The surface the binder covered was a mostly helical stretch of an EF-hand domain-containing protein from Lophotrochozoa, made of two hydrophobic patches fringed with charged side chains. The binder was a 78-residue minibinder of three helices. All structures and effects on binding were computational predictions, not measurements.

Target sequence: MTRQQVEELREAFELFDKDGDGSITSEELLTVMTSLRQQATEAEIKDMIQQVDIDGKGQVSFEDFVELMMCLRTQQSVNDEMRSAFQIFDQDGDGFIDAMDIGRTMADLGEKLTAGDVEQMIHEADADGDGKINFEQFIRMMYAK

Starting binder: SPRLRRIAEEARELAMELIRQVARGRSAEEAYREYARFVREFVRRGELSYWHAGVFRKPAQDNLRFAGLLAEEAERLR

In silico complex, binder last:
Amino acid sequence: MTRQQVEELREAFELFDKDGDGSITSEELLTVMTSLRQQATEAEIKDMIQQVDIDGKGQVSFEDFVELMMCLRTQQSVNDEMRSAFQIFDQDGDGFIDAMDIGRTMADLGEKLTAGDVEQMIHEADADGDGKINFEQFIRMMYAK
Amino acid sequence: SPRLRRIAEEARELAMELIRQVARGRSAEEAYREYARFVREFVRRGELSYWHAGVFRKPAQDNLRFAGLLAEEAERLR
């Protein structure tokens, strides 16, 4: 996640925060979230807005906006999961995952795998035995378990 | 798999709660360590592969870091 993405969200919020007080109306928020071309329906967005507008005051802070955007982002992640999941490991984007990709990815996530751990992961997915895992092999392994 | 679906649901609920905590001021790194510990326990018990653990943890790490950056901007707007 980048600071540029944060700035884009802040700029979107500021278009409707006319008073500069750090809040916008629920109606303005609905407009913003609908215009962001989400996969969520307008009804789903309205339900999410109601969850943050617990007091029914019709005012939504930037913190509330952040929470809603993160919820939508999480839901969209689920909808596109398989290609995104493969890309987590295929950092080079060459269409294959090898031992170096696995080790680097898991280390970035805070797991220091042994060579044996990495070999076991490859064995779980690499039906062809060539030391590389393509998208089809990855999907088959992910859904088989 | 029903077991994998249950674990995914639990992990998703935890991630959403941690995002709320980070949005309200908790350290994103501390929140991610809690999430990582949660997922690691399933791997230790043989209920998740390292493949599934990576797929769960990467989006959570990114989203928690993003929530932390947004919370910093919210403080600056006040």
């Amino acid at each position: 996640m980048t600071r540029q993405q944060v700035e884009e969200l802040r700029e979107a919020f500021e278009l409707f925060d006319k008073d500069g007080d750090g809040s916008i109306t629920s109606e303005e928020l609905l407009t913003v979230m609908t215009s962001l071309r989400q996969q969520a329906t307008e009804a789903e967005i309205k339900d999410m807005i109601q969850q943050v507008d617990i007091d029914g005051k019709g005012q939504v802070s930037f913190e509330d906006f952040v929470e809603l955007m993160m919820c939508l982002r999480t839901q969209q992640s689920v909808n596109d999961e398989m290609r995104s999941a493969f890309q987590i490991f295929d950092q080079d984007g060459d269409g294959f995952i090898d031992a170096m990709d696995i080790g680097r990815t898991m280390a970035d996530l805070g797991e220091k795998l042994t060579a044996g751990d990495v070999e076991q992961m490859i064995h779980e997915a690499d039906a062809d035995g060539d030391g590389k895992i393509n998208f089809e092999q990855f999907i088959r392994m992910m859904y088989a378990k | 798999s029903p077991r994998l679906r249950r674990i995914a649901e639990e992990a998703r609920e935890l991630a959403m709660e941690l995002i709320r905590q980070v949005a309200r001021g908790r350290s994103a790194e501390e929140a991610y360590r809690e999430y990582a510990r949660f997922v690691r326990e399933f791997v230790r018990r043989g209920e998740l592969s390292y493949w599934h653990a990576g797929v769960f943890r990467k989006p959570a790490q990114d989203n928690l870091r993003f929530a932390g950056l947004l919370a910093e901007e919210a403080e600056r707007l006040r």

The binder's third helix initially made most of the contacts. Trp51 sat among the target's Phe89, Ile97, Ile102, Met121, Ile133, Phe138 and Met141, while Phe66 and Leu70 covered the other patch, around the target's Val6 and Leu9.

The first variant put arginine in place of both Tyr50 and His52, in the third helix. The predicted outcome, compared with the start, was a gain. Arg50 gave up tyrosine's contact with the target's Met106 but formed a salt bridge to Asp117, while Arg52 preserved the hydrogen bond to the target's Met142 backbone. The new charge pair may have helped, though neither swap was tested alone. Both were carried forward.

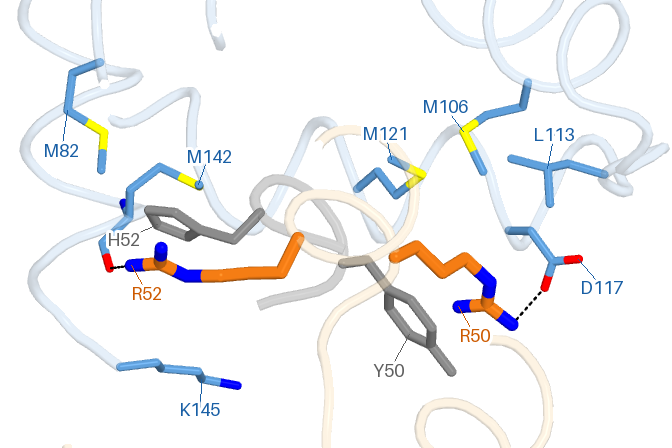
Arginines replacing Tyr50 and His52 near target Asp117, Met121 and Met142, with old side chains gray, new ones orange and target residues blue. Throughout, dashed lines are the polar contacts of just the one model drawn; only those that persist from model to model count as bonds in the text.

The variant with asparagine in place of Gly54 and methionine in place of Lys58, in the same helix, lost much of its predicted affinity. It could not be placed reliably on the target. Lys58 had rested against the target's Ile88 and Leu109, and Gly54 had grazed those residues, Phe89 and Met106, perhaps leaving no room for asparagine.

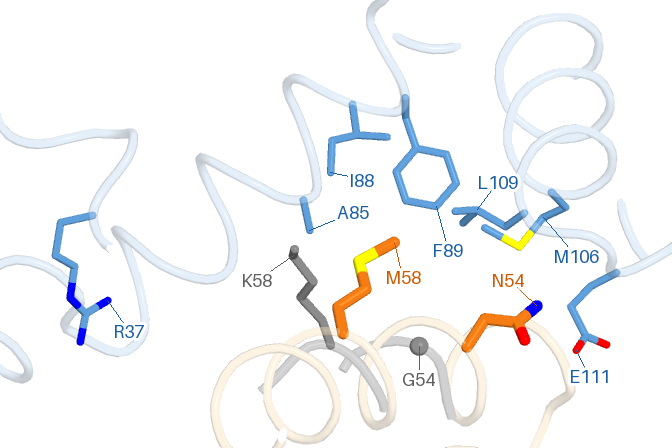
Asn54 and Met58 with target Ile88, Phe89, Met106 and Leu109.

As for methionine in place of Arg40, in the second helix, the binder was predicted to bind about as well as before. Its salt bridge to the target's Glu111 vanished, but binder Arg50 picked one up there, possibly compensating. The swap was set aside.

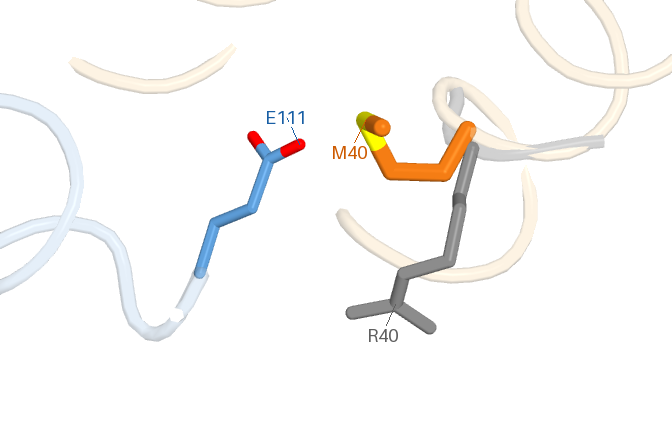
Methionine replacing Arg40 near target Glu111, with the old binder laid onto the new pose.

Serine in place of Met16, methionine in place of Tyr32, tyrosine in place of Trp51 and asparagine in place of Arg52 made the binder far inferior, in prediction, to the best design so far. No credible pose emerged. Met16, in the first helix, had lacked steady contacts, but the other three had hydrogen-bonded to the target's backbone at Leu109, Met121 and Met142, respectively. Shrinking the buried tryptophan was a plausible cause.

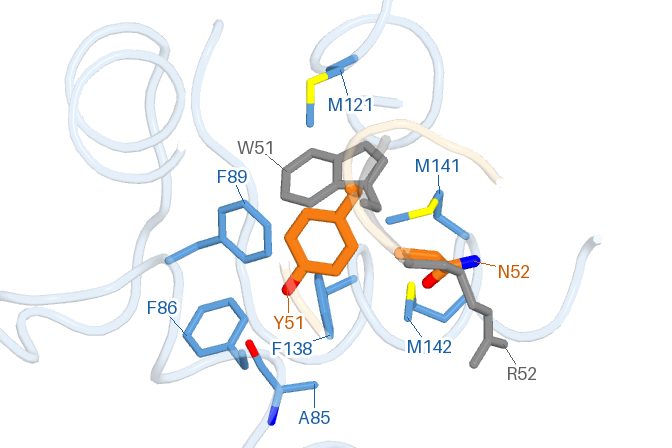
Tyr51 and Asn52 near target Phe89, Met121 and Met142, with the variant laid onto the earlier design's pose.

For leucine in place of Arg12, in the first helix, predicted affinity showed no real departure from the best design so far. Leucine reached the target's Thr74 and Val78, where arginine had made no lasting contact. The extra packing brought no evident benefit, and the swap was dropped.

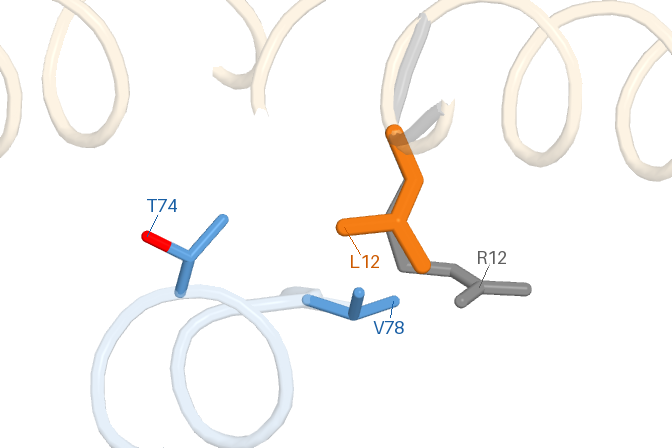
Leucine replacing Arg12 near target Thr74 and Val78, with the old binder laid onto the new pose.

With alanine in place of Arg50 and methionine in place of Trp51, the computed outcome was a large loss. The variant had no dependable pose. Alanine could not form the salt bridge to the target's Asp117, and flexible methionine probably filled the pocket less well than a broad, rigid ring.

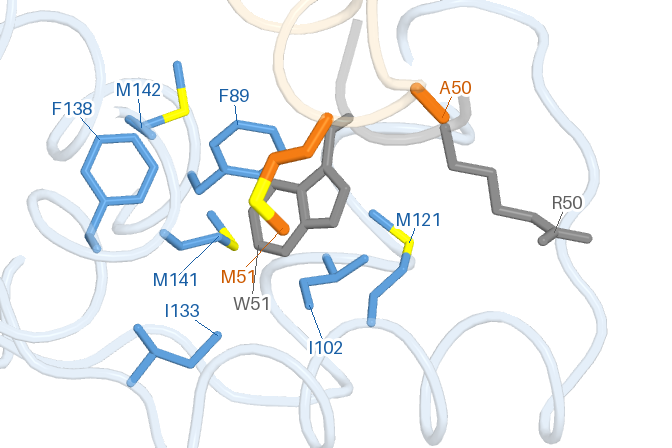
Ala50 and Met51 with target Phe89, Ile102, Met121 and Phe138.

The variant with leucine in place of Arg57, in the third helix, gained predicted affinity. Arginine had offered a salt bridge to the target's Glu111 and a hydrogen bond to the Leu109 backbone, whereas leucine simply lay against both residues. Compact nonpolar packing apparently outweighed those bonds, perhaps because charged groups are costly to strip of water. This became the best design so far.

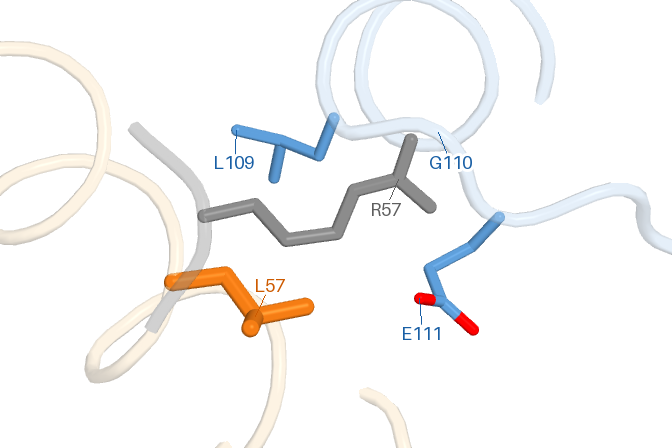
Leucine replacing Arg57 beside target Leu109 and Glu111.

Given tyrosine in place of Leu57, proline in place of Phe66, methionine in place of Glu73 and phenylalanine in place of Arg76, all in the third helix, the binder was expected to bind worse. Tyr57 hydrogen-bonded to the target's Glu111, but the pose moved. Phe66's packing against the target's Met1, Val6, Leu9, Met70 and Arg73 disappeared, as did Glu73's salt bridge to Arg10, and Phe76 found no partner. Proline may also have disturbed the helix.

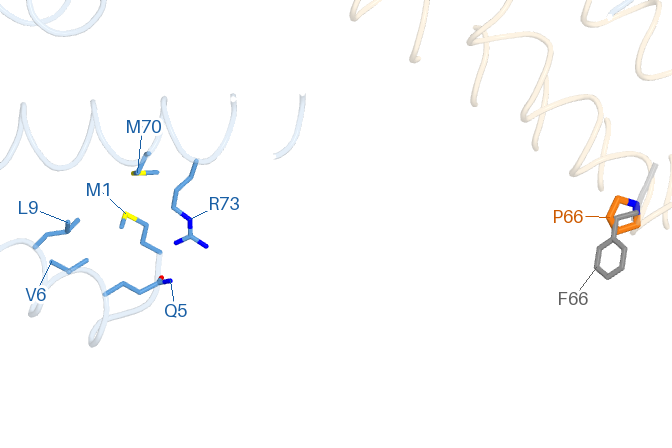
Proline replacing Phe66 near target Val6, Leu9, Met70 and Arg73.

Leucine in place of Tyr32, isoleucine in place of Lys58, glutamine in place of Asp62 and aspartate in place of Leu77 left the binder far inferior in modelled binding. Leu32, in the second helix, lost the hydrogen bond to the target's Leu109. Yet Ile58 added packing on the target's Ala85 and Phe89, Gln62 brushed Met1 and Ile88, and Asp77 paired with Arg10. The contacts did not explain so large a drop.

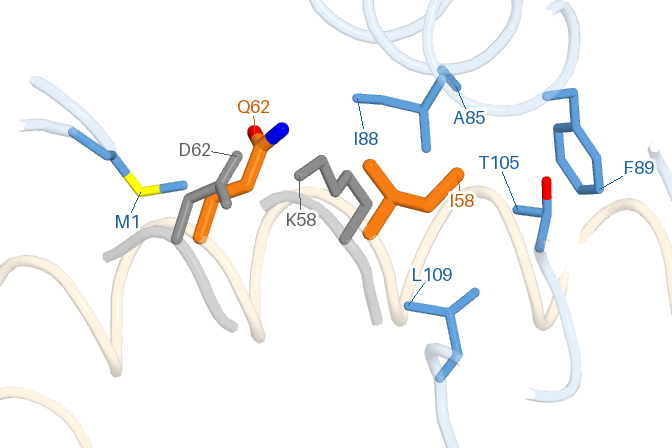
Ile58 and Gln62 with target Met1, Ala85, Ile88 and Phe89.

For glutamate in place of Arg20, arginine in place of Gln21, methionine in place of Arg40 and histidine in place of Pro59, the prediction was an improvement over the best design so far. In the first helix, Glu20 turned a salt bridge with the target's Glu67 into a meeting of like charges, and Arg21 made no steady contact. Met40 lay against the target's Glu111, His59 skimmed Ser84 and Ile88, and binder Glu72 gained a salt bridge to the target's Arg3. Removing proline may have steadied the third helix, but no single swap could be credited. All four were carried forward.

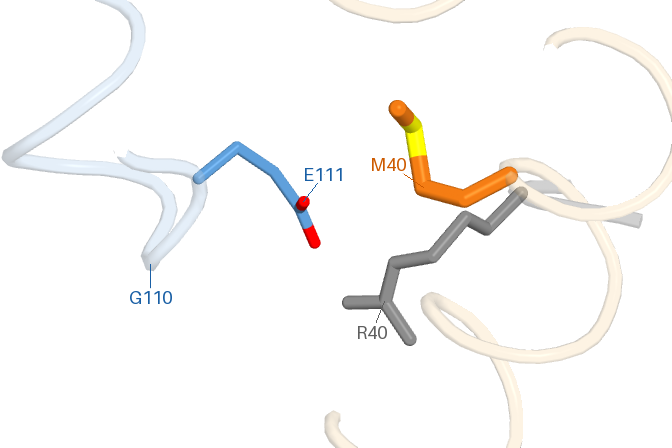
Methionine replacing Arg40 beside target Gly110 and Glu111.

With histidine in place of Met16 and valine in place of Trp51, the predicted outcome was a heavy loss. No convincing pose was found. Met16 had by then been touching the target's Thr74, but the likelier problem was that valine was too small for the tryptophan pocket.

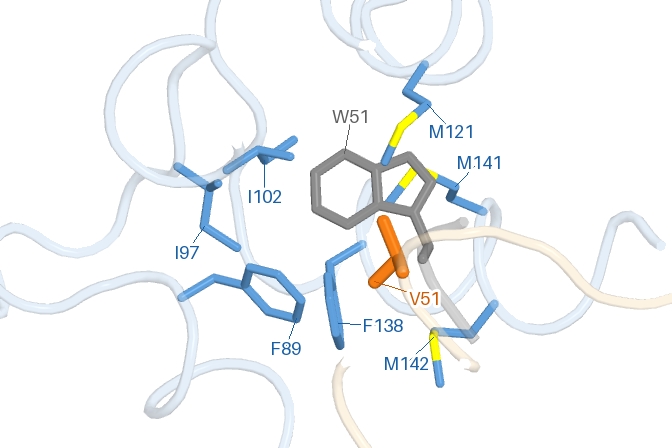
Valine replacing Trp51 among target Phe89, Ile102, Met121 and Phe138.

The variant with glutamate in place of Arg52, phenylalanine in place of Val55, tryptophan in place of Phe66 and methionine in place of Ala74 lost a great deal of computed affinity. Glu52 lacked the hydrogen bond to the target's Met142, and Trp66 exchanged the target's Arg73 for Leu9. Phe55 kept valine's partners, and Met74 added the target's Glu63. Three bulkier side chains may have crowded the third helix's binding face, though the contacts left the cause unclear.

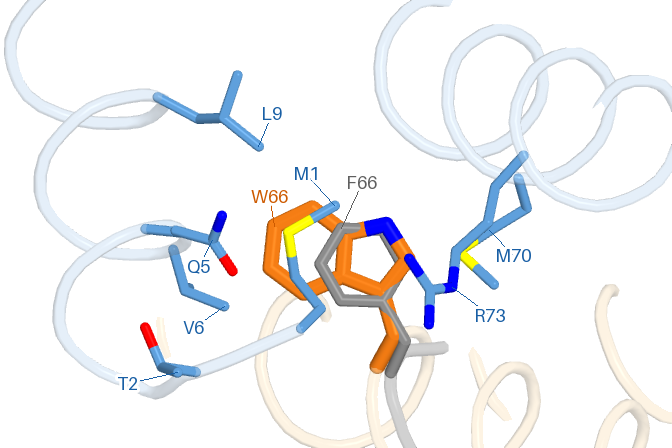
Tryptophan replacing Phe66 near target Met1, Val6, Leu9 and Met70.

As for tyrosine in place of both Leu57 and Leu77, the binder ended up with weaker predicted binding. Tyr57 again hydrogen-bonded to the target's Glu111. Tyr77, near the third helix's end, left the target's Arg10 and Phe62 for Phe13 and Gly22 and hydrogen-bonded to Asp17. The new polar bonds seemingly did not make up for replacing the leucines.

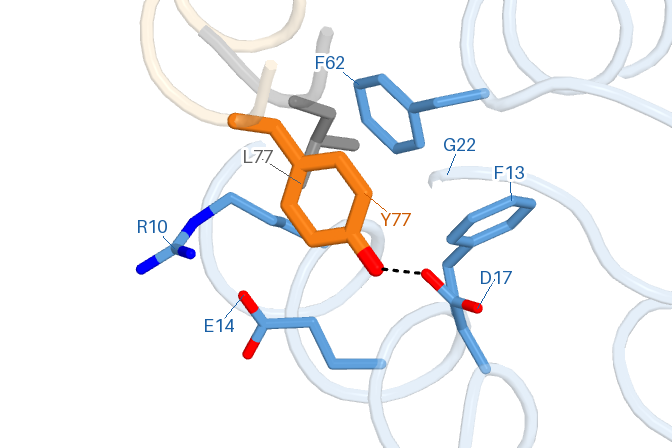
Tyrosine replacing Leu77 near target Arg10, Phe13, Asp17 and Phe62.

Histidine in place of Leu70 left the binder on par with the best design so far in modelled binding. The pose shifted, and the more polar ring did not retain leucine's packing on the target's Val6, Leu9 and Val66. Why this cost so little was unclear, and the swap was not kept.

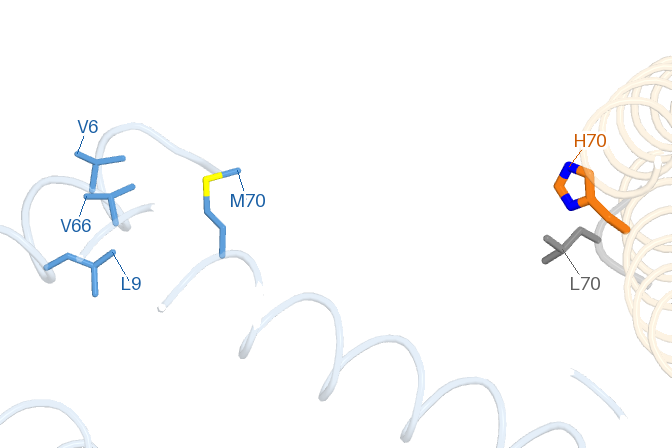
Histidine replacing Leu70 near target Val6, Leu9 and Val66.

For aspartate in place of Glu73 and tyrosine in place of Leu77, predicted affinity did not depart appreciably from the best design so far. Both positions lost steady contact, including Glu73's salt bridge to the target's Arg10, although its unfavorable approach to Glu7 went too. This end of the helix appeared tolerant, but neither swap was retained.

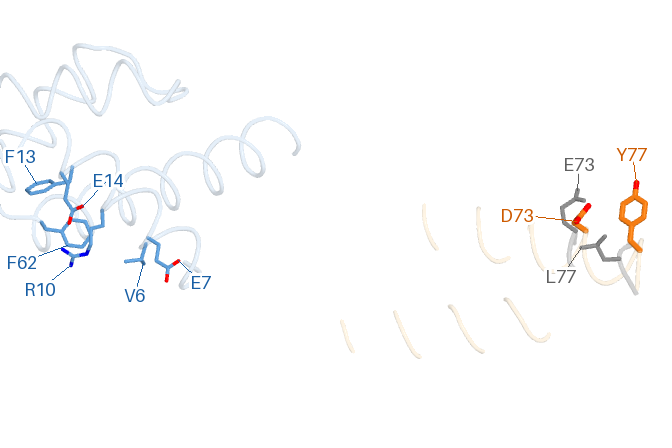
Asp73 and Tyr77 with target Glu7, Arg10 and Phe62.

With glutamine in place of Arg76, the computed outcome was a wash. It removed a positive charge near the target's Arg3 and only grazed Arg10, suggesting that the repulsion had mattered little. It too was dropped.

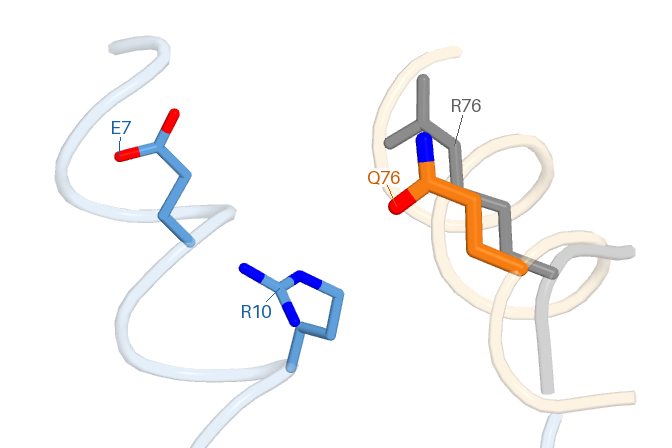
Glutamine replacing Arg76 near target Glu7 and Arg10.

The best design overall carried Glu20, Arg21, Met40, Arg50, Arg52, Leu57 and His59. It was predicted to bind far better than the start, with a confidently modelled interface.

Final binder: SPRLRRIAEEARELAMELIERVARGRSAEEAYREYARFVMEFVRRGELSRWRAGVFLKHAQDNLRFAGLLAEEAERLR

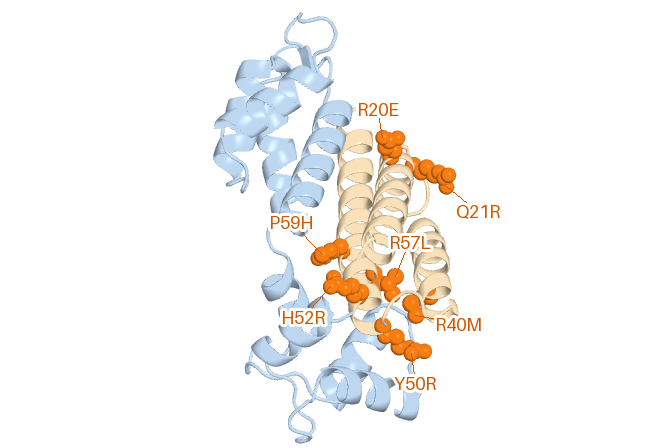
The final complex, with the target pale blue, the binder pale orange and side chains differing from the start as orange spheres.

The predictions favored tryptophan at binder position 51, filling the pocket around the target's Phe89, Met121 and Phe138. Every variant replacing it lost a reliable pose, although each carried other swaps. They also favored flanking arginines, at 50 for the target's Asp117 and at 52 for the Met142 backbone, and a compact hydrophobic residue at 57 against the target's Leu109, the only gain isolated to one swap.

On evidence from combined swaps, the binder was best left with Tyr32, Gly54 and Lys58 near the target's Leu109, and Phe66 on the patch around Val6 and Met70. Positions 12, 70, 73 and 76 were more forgiving. The predictions argued against shrinking the tryptophan, placing proline at 66 or tyrosine at 57, and assuming that another contact or salt bridge meant tighter binding.